# An antibody Fv against a LAMTOR5-like protein

The surface this antibody covers is made of a helix, the loop that follows it, and a neighbouring face of strands where hydrophobic side chains lie among charged ones. It belongs to the ragulator complex protein LAMTOR5-like from Comatulida, and the sequence may be just one domain of that protein.

Target: MEGELDIQLDKTMNAPGVTGVICTDQQGLCLGVKGESLSQSAGLVTGLAQQAALLSSDGSKVPVVCLEYEKGNILIKSEKGVSMAVRKVKL

Starting design: VH: QVQLQESGPGLVKPSETLSVTCTVSGGSISSFSDDWGWIRQPPGKGLEWIGSIPAFETTLYNPSLKSRVTISVDTSKNQFSLKLSSVTAADTAVYYCARIGVVPLSENHPNLAYFFDHWGQGTLVTVSS VL: DIQMTQSPSTLSASVGDSVTITCRASQSISTALAWYQQKPGKAPKLLIYKASTLQSGVPSRFSGSGSGTEFTLTISSLQPDDFATYYCQQSSGNTYTFGQGTKLEIK

Predicted structure:
């Protein structure tokens, strides 16, 4: 599990503009973090993902949450009880 | 079982924009575990990577094509699309979409190897007057 | 930009032969190399990734080796199904570059 998660975090950090990534479980526990620290936001990341999932009428699709701001964004995705949030800067 | 299928216009006039769409089934383009990409092959010639979409939509482009390429995602249709502007006859090719696999080169995972493990059947786009 | 050069460009062989195709990188790519098989009118098929790891479902007569700048694909005991074009691909440095291809023809 550690190896597969660590691969995904490294892959995500490798993308252009990405400055930080965090992965959380269903309870908001930080499973891993790289780059600019998002660890203090683990519970908020999980909560946003879970609330966004309740808005989906398609039970097979998990929505992506995008927090857009002037200098960049935060994207939050969930899959099988795991949430991942990515901080990006605009280039 | 991930499956990919390209759809495109067949014929495009010089100086216009070439557009191809990849439809994914058996997997999700919004999954954070998978990456997706475009490759092309001029008739009788080799393969050229065009660009890719990592899971969080920060695209990578082949530097030689970067000024002309846009890749976009439609998560509601589970599709991603390629646009190539200002085309010439040199852009005539079979256009493939593919899933990108990844493995670490070492235990420390700072270095990764990427490869195209599932391919669509390809669609020919001809650039002609 | 990392350039990949395959040799030979064309290779003639008979069923039952063993053949070797070489791929050379313009700079070190460690083991970030994959091999593909392509038949006319078909999409490429992944054979080997990370220089030597065989993709699931690929016959064990295919093997890969190498690290750094020089890599080989070996096909032992050629079968009729193996006559195709083969490509290497590197993934070091945020770009993906293919070799120009090696066509394996029946003698």
């Amino acid at each position: 599990m550690e190896g597969e998660l660590d691969i995904q975090l490294d892959k995500t950090m490798n993308a252009p503009g990405v400055t930080g990534v965090i992965c959380t479980d269903q309870q908001g526990l930080c499973l891993g973090v790289k780059g600019e620290s998002l660890s203090q936001s683990a519970g908020l990341v999980t909560g946003l993902a879970q609330q966004a999932a309740l808005l989906s009428s398609d039970g097979s699709k998990v929505p992506v949450v995008c927090l857009e701001y002037e200098k960049g964004n935060i994207l939050i995705k969930s899959e099988k009880g795991v949430s991942m949030a990515v901080r990006k800067v605009k280039l | 079982q991930v499956q990919l299928q390209e759809s495109g216009p067949g014929l495009v006039k010089p100086s216009e924009t070439l557009s191809v769409t990849c439809t994914v089934s058996g997997g999700s383009i919004s999954s954070f575990s998978d990456d997706w990409g475009w490759i092309r092959q001029p008739p009788g010639k080799g393969l050229e990577w065009i660009g890719s979409i990592p899971a969080f939509e920060t695209t990578l482009y082949n530097p030689s094509l970067k000024s002309r390429v846009t890749i976009s995602v439609d998560t509601s249709k589970n599709q991603f699309s390629l646009k190539l502007s200002s085309v010439t006859a040199a852009d005539t090719a079979v256009y493939y979409c593919a899933r990108i696999g990844v493995v670490p080169l070492s235990e420390n995972h700072p270095n990764l190897a990427y490869f195209f493990d599932h391919w669509g059947q390809g669609t020919l786009v001809t650039v002609s007057s | 930009d990392i350039q990949m050069t395959q040799s030979p460009s064309t290779l003639s062989a008979s069923v039952g032969d063993s053949v070797t195709i070489t791929c050379r990188a313009s700079q070190s790519i460690s083991t970030a190399l994959a091999w593909y098989q392509q038949k006319p009118g078909k999409a490429p098929k992944l054979l080997i990734y990370k220089a030597s790891t065989l993709q699931s479902g690929v016959p064990s007569r295919f093997s890969g080796s190498g690290s750094g700048t020089e890599f080989t694909l070996t096909i032992s005991s050629l079968q009729p199904d193996d006559f195709a074009t083969y490509y290497c691909q590197q993934s070091s440095g945020n770009t993906y570059t293919f070799g120009q291809g090696t066509k394996l023809e029946i003698k």

All structures and binding effects described here are predicted by computation, and none is an experimental finding.

Binder residues carry the label VH or VL, and unlabelled residues belong to the target. Numbering is sequential along each chain, with no antibody scheme applied. Each variant is built on the running best, initially the starting design, and compared with it.

## CDR-H1 and CDR-H3 against the strands and helix

What does VH Phe32Tyr do in CDR-H1?

Result: The mutation is predicted to impair binding. VH Phe32 packs against Lys77, Ser78, Glu79, Val82 and Met84 on the strands, whereas the tyrosine variant has no reliable pose. The added hydroxyl may be hard to accommodate in this partly hydrophobic site.

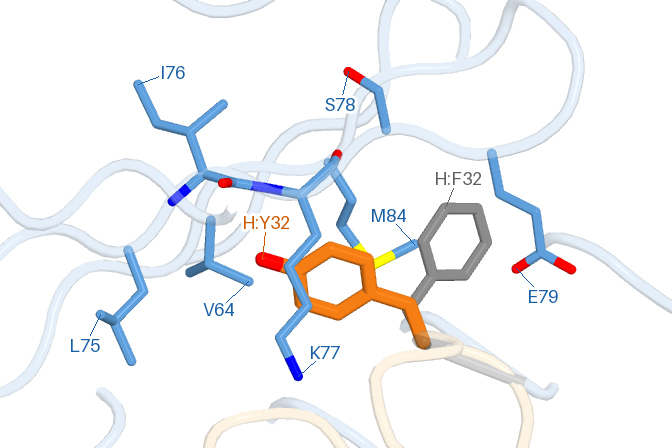
VH Phe32Tyr overlaid on the earlier pose near Lys77, Glu79 and Met84, with the old side chain gray, the new one orange and target residues blue. Each close-up shows one of several predicted models, with close polar atoms joined by dashes; the description keeps to bonds found in a majority of the models.

How does VH Val102Ala fare in CDR-H3?

Result: Binding is predicted to suffer. The valine rests on Ile7 and Lys11 of the helix, and with alanine the antibody cannot be placed with confidence. A lone methyl group probably covers too little of this surface.

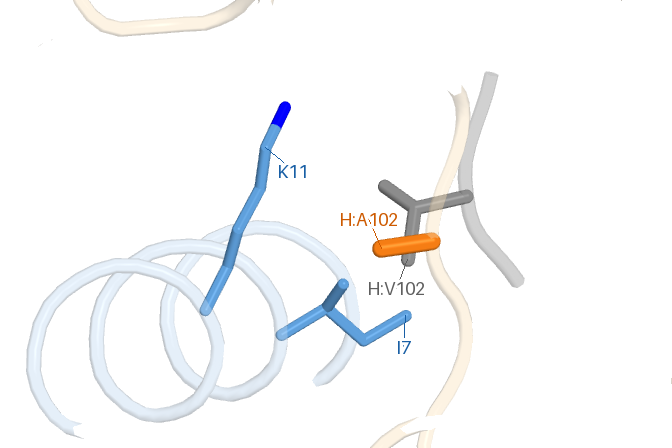
VH Val102Ala beside Ile7 and Lys11.

What happens with VH Leu112Val, further along that loop?

Result: This variant is also predicted to impair binding. The leucine lies against Asp10 and Lys11, and its replacement leaves the pose uncertain. Valine is shorter and may not reach the helix as well.

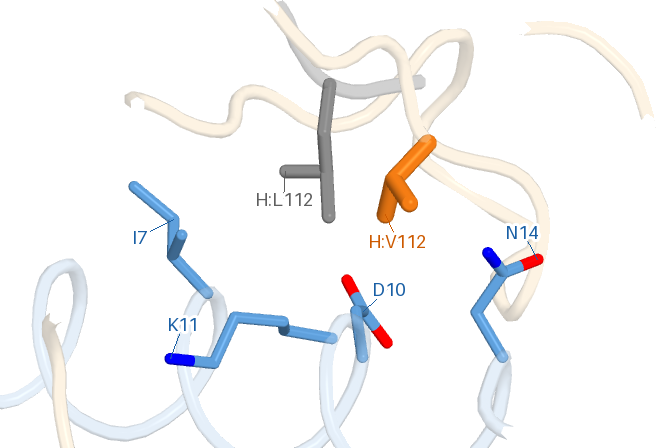
VH Leu112Val with Ile7, Asp10, Lys11 and Asn14.

What is the effect of VH Pro110Lys in CDR-H3?

Result: Predicted binding is essentially unchanged, and the proline stays. Both residues only graze Asp10. Lysine could in principle pair with that carboxylate, but no salt bridge appears.

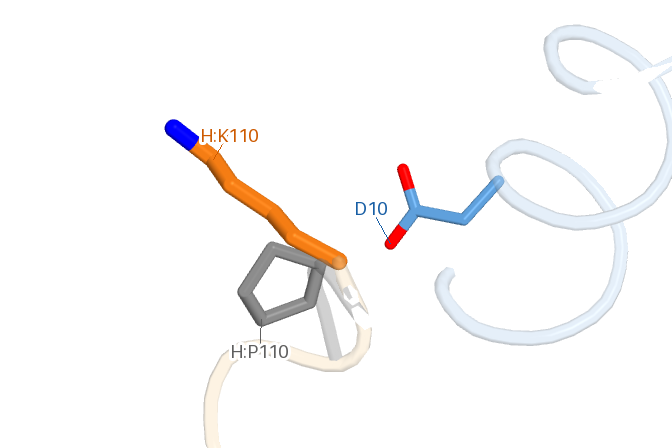
VH Pro110Lys near Asp10.

How does VH Tyr114Arg perform, also in CDR-H3?

Result: The prediction is impaired binding. The tyrosine packs on Lys11 and hydrogen-bonds to Asn14, while arginine yields no dependable pose. Trading a ring for a positive charge next to a lysine plausibly costs packing and adds repulsion.

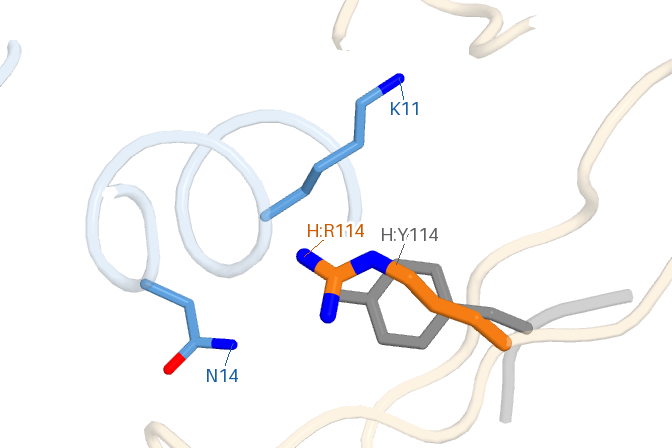
VH Tyr114Arg beside Lys11 and Asn14.

What follows from VH Leu112Ile?

Result: Isoleucine is predicted to impair binding. Leucine's contacts with Asp10 and Lys11 give way to an unresolved placement. The two residues are isomers, so shape is the likely issue: like valine, isoleucine branches right next to the backbone.

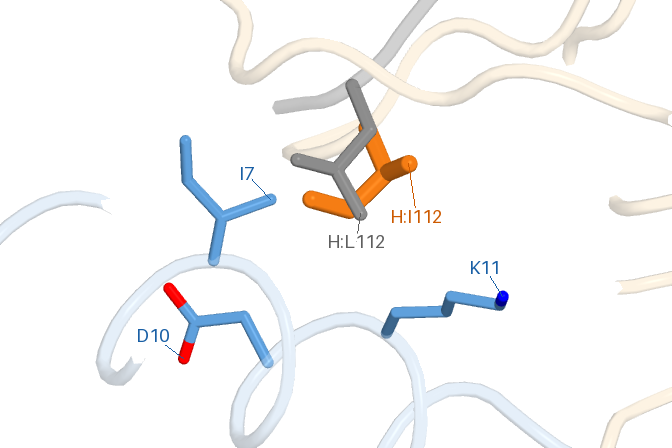
VH Leu112Ile with Ile7, Asp10 and Lys11.

Back in CDR-H1, what does VH Phe32Leu do?

Result: It is predicted to impair binding. No trustworthy pose replaces phenylalanine's spread of contacts from Lys77 to Met84. Since tyrosine also falls short, the site seems to need a flat, nonpolar ring, with neither hydrophobicity nor aromaticity sufficient alone.

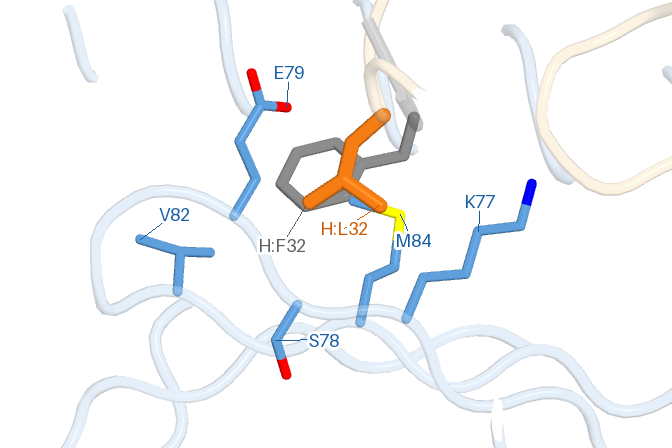
VH Phe32Leu among Lys77, Ser78, Glu79, Val82 and Met84.

## Along the target's helix

What happens with VH Val102Trp?

Result: Tryptophan is predicted to improve binding, and this variant becomes the running best. It keeps valine's packing on Ile7 and Lys11 and extends to Gln8. Alongside the alanine result, this suggests that covering more of the helix pays. The gain comes despite losses elsewhere: the hydrogen bond from VH Thr58 to Lys88, and the packing of VH Leu112 on Asp10 and VH Tyr114 on Lys11.

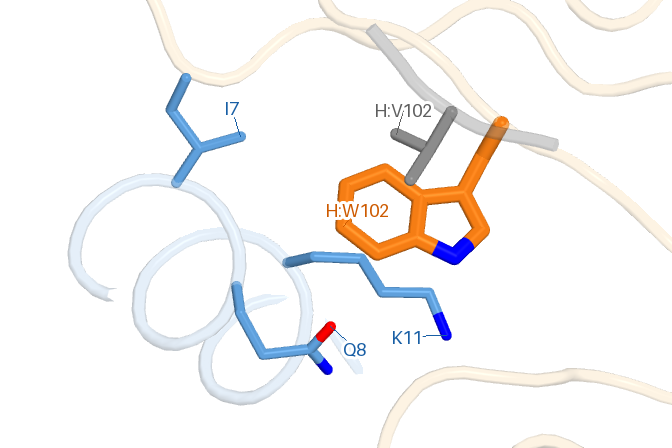
VH Val102Trp with Ile7, Gln8 and Lys11.

How does VH Leu112Phe fare?

Result: Binding is predicted to improve, so the mutation joins VH Trp102 in the running best. Leucine now packs only on Lys11, whereas phenylalanine spans Asp10, Lys11 and Asn14. Its ring probably supplies reach without the early branching of valine and isoleucine, although those were tried before VH Trp102 was present.

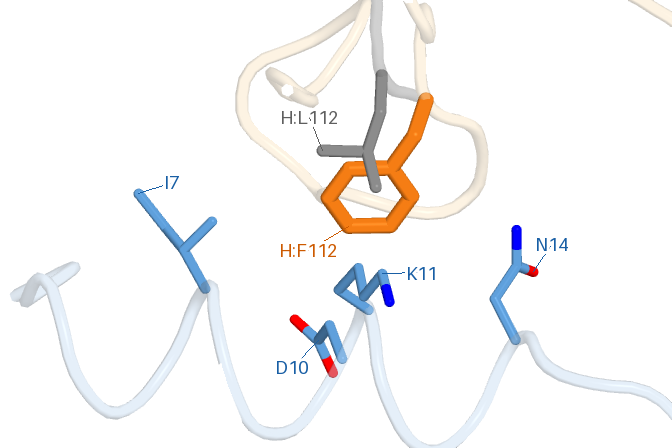
VH Leu112Phe with Ile7, Asp10, Lys11 and Asn14.

## CDR-H2, CDR-H1 and the VL edge

What does VH Phe56Tyr do in CDR-H2?

Result: The substitution is predicted to impair binding. Both rings pack on Thr12, Leu75, Lys77, Met84 and Val86, and both residues make a backbone hydrogen bond to Lys88. These contacts do not explain the difference. The hydroxyl may be unwelcome in a largely hydrophobic patch, and a backbone hydrogen bond from VH Ser30 to Lys77 also disappears.

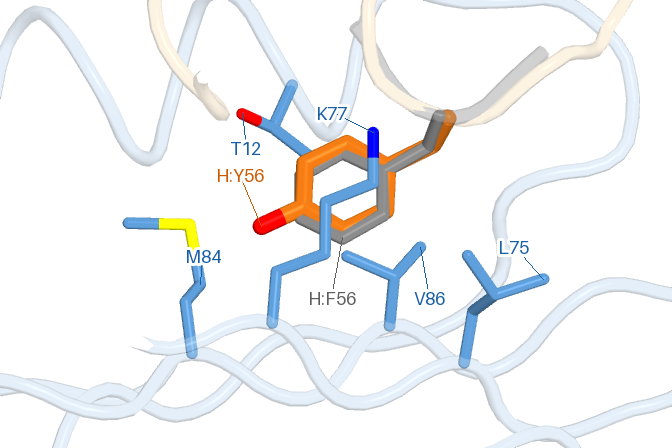
VH Phe56Tyr among Thr12, Leu75, Lys77, Met84 and Val86.

What is the effect of VH Asp35Pro in CDR-H1?

Result: Proline is predicted to impair binding severely. The aspartate forms a salt bridge with Lys11, and the variant has no credible pose. Proline removes the negative charge and restricts the backbone, and either change could contribute.

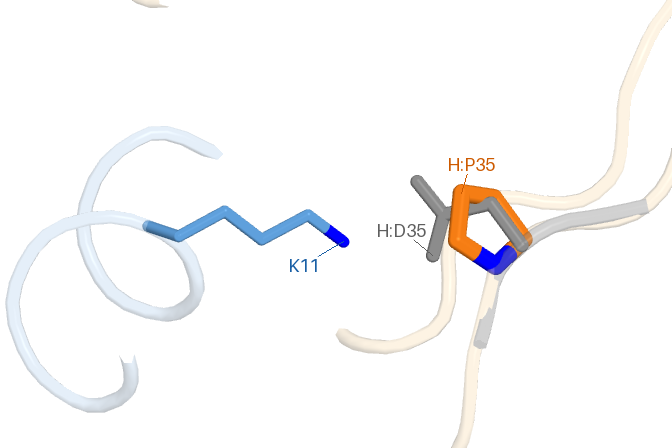
VH Asp35Pro overlaid on the earlier pose near Lys11.

How does VL Thr31Ile perform in CDR-L1?

Result: No appreciable change in binding is predicted, and the threonine is retained. Neither residue makes steady contact with the target. A hydrogen bond from VH Thr58 to the Pro16 backbone drops out at no evident cost.

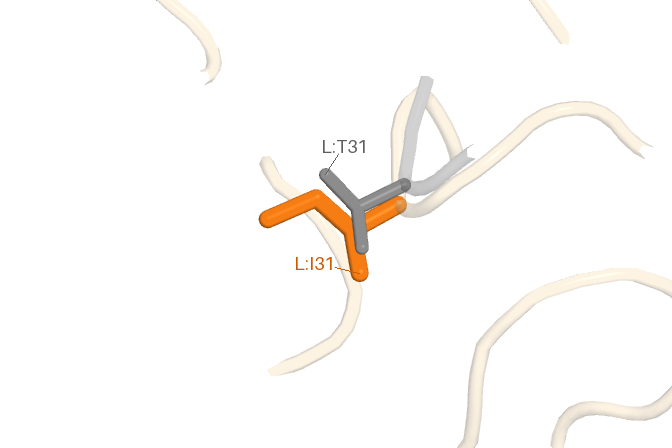
VL Thr31Ile, with no target residue close enough to be drawn.

What follows from VH Phe56Gln?

Result: This mutation is predicted to impair binding greatly. The ring that covers Leu75, Met84 and Val86 is gone, and the complex can no longer be modelled with confidence. Tyrosine adds polarity but keeps the ring, while glutamine is polar and has none, which may explain its heavier penalty.

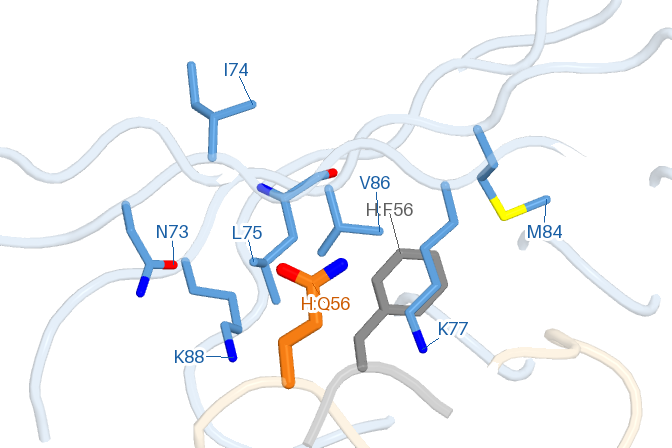
VH Phe56Gln overlaid on the earlier pose near Leu75, Lys77, Met84 and Val86.

What happens with VH Ser31Arg in CDR-H1?

Result: Arginine is predicted to impair binding sharply. Serine hydrogen-bonds to Glu79. Arginine bonds to the Val62 backbone and holds Glu79 through its own backbone, with no salt bridge.

Elsewhere, VH Phe32 gains packing on Ser78, VH Tyr114 regains Lys11, and VH Thr58 swaps its hydrogen bond from Pro16 to Lys88. However, the backbone bonds from VH Ser30 to Lys77 and VH Phe56 to Lys88 are lost. The long side chain may disturb how the loops sit, though this mixed exchange does not clearly account for so large a penalty.

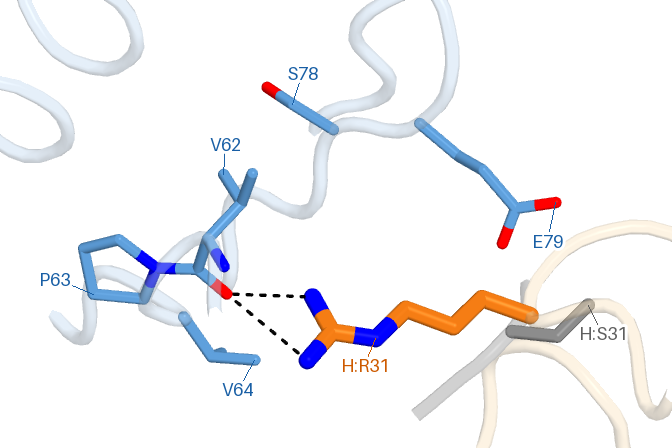
VH Ser31Arg with Val62, Ser78 and Glu79.

What does VH Phe32Lys do?

Result: Binding is predicted to be heavily impaired. In the running best, phenylalanine packs on Lys77, Glu79 and Met84 and makes a backbone hydrogen bond to Gln8. With lysine, no pose can be trusted. Although Glu79 is nearby, a flexible, charged chain seems a poor substitute for a nonpolar ring beside Met84 and the positive Lys77.

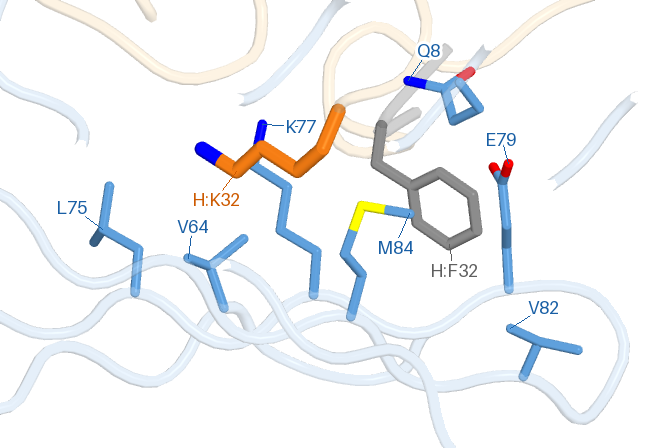
VH Phe32Lys overlaid on the earlier pose near Gln8, Lys77, Glu79 and Met84.

## Around the target's Lys11

How does VH Asp35Phe fare?

Result: The variant is predicted to impair binding. The salt bridge to Lys11 is lost, and the antibody adopts a different pose, with the new ring on Glu4, Leu5 and Gln8. Together with the proline result, this suggests that the charge pair helps fix the antibody's position.

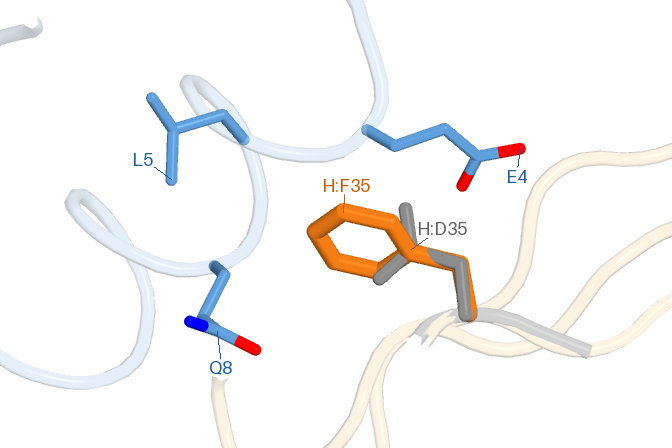
VH Asp35Phe near Glu4, Leu5 and Gln8, with the old binder overlaid on the new pose.

What is the effect of VH Pro54Asp in CDR-H2?

Result: Aspartate is predicted to improve binding greatly and is carried into the running best. Proline only brushes Lys11, and aspartate only brushes Lys11 and Ala15, so direct contacts do not explain the gain. A negative charge near Lys11 or a less constrained backbone could help. Meanwhile, VH Phe32 gains packing on Ser78, VH Thr58 exchanges its Pro16 hydrogen bond for one to Lys88, and VH Ser31 loses its bond to Glu79.

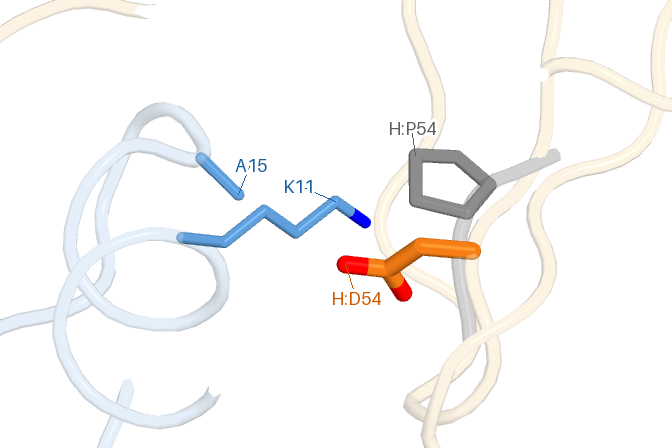
VH Pro54Asp near Lys11 and Ala15.

## The complete interface

The overall best design is VH Pro54Asp/Val102Trp/Leu112Phe, with VL unchanged. It is predicted to bind far better than the starting design, and its interface is modelled with confidence.

Final design: VH: QVQLQESGPGLVKPSETLSVTCTVSGGSISSFSDDWGWIRQPPGKGLEWIGSIDAFETTLYNPSLKSRVTISVDTSKNQFSLKLSSVTAADTAVYYCARIGWVPLSENHPNFAYFFDHWGQGTLVTVSS VL: DIQMTQSPSTLSASVGDSVTITCRASQSISTALAWYQQKPGKAPKLLIYKASTLQSGVPSRFSGSGSGTEFTLTISSLQPDDFATYYCQQSSGNTYTFGQGTKLEIK

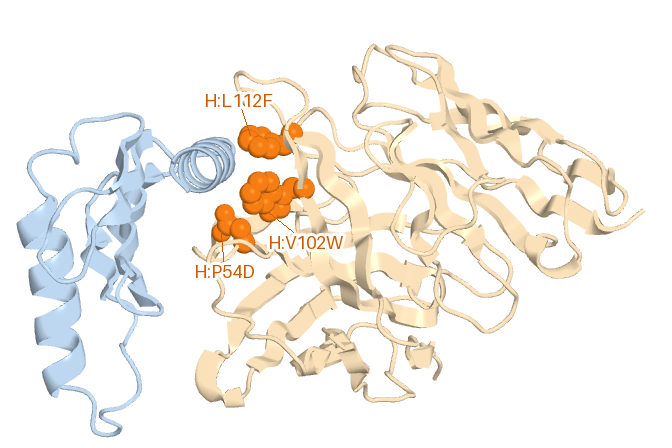
The whole final complex, with the target pale blue, the binder pale orange and the side chains that differ from the start as orange spheres.

## What this target wants from a binder

On the strands, the predictions favor phenylalanine at both VH 32, against Lys77, Glu79, Val82 and Met84, and VH 56, against Lys77, Met84 and Val86. Every replacement tried at either position is predicted to impair binding, even tyrosine. Backbone hydrogen bonds to Lys77 and Lys88 accompany these rings, while VH Thr58 and VH Leu60 cover Pro16 in the loop.

On the helix, the predictions favor broad aromatic side chains: VH Trp102 over Ile7, Gln8 and Lys11, VH Phe112 over Asp10, Lys11 and Asn14, and VH Tyr114 against Lys11. VH His109 adds hydrogen bonds to Asp6 and Asp10, although its contribution is untested. Lys11 lies at the centre, with VH Asp35 as its salt-bridge partner and VH Asp54 favored nearby for less certain reasons.

The substitutions tried at VH 110 and VL 31 make little predicted difference. The predictions argue against shrinking VH 102, branching close to the backbone at VH 112, removing the charge at VH 35, adding polarity at VH 32 or VH 56, and placing arginine at VH 31 or VH 114.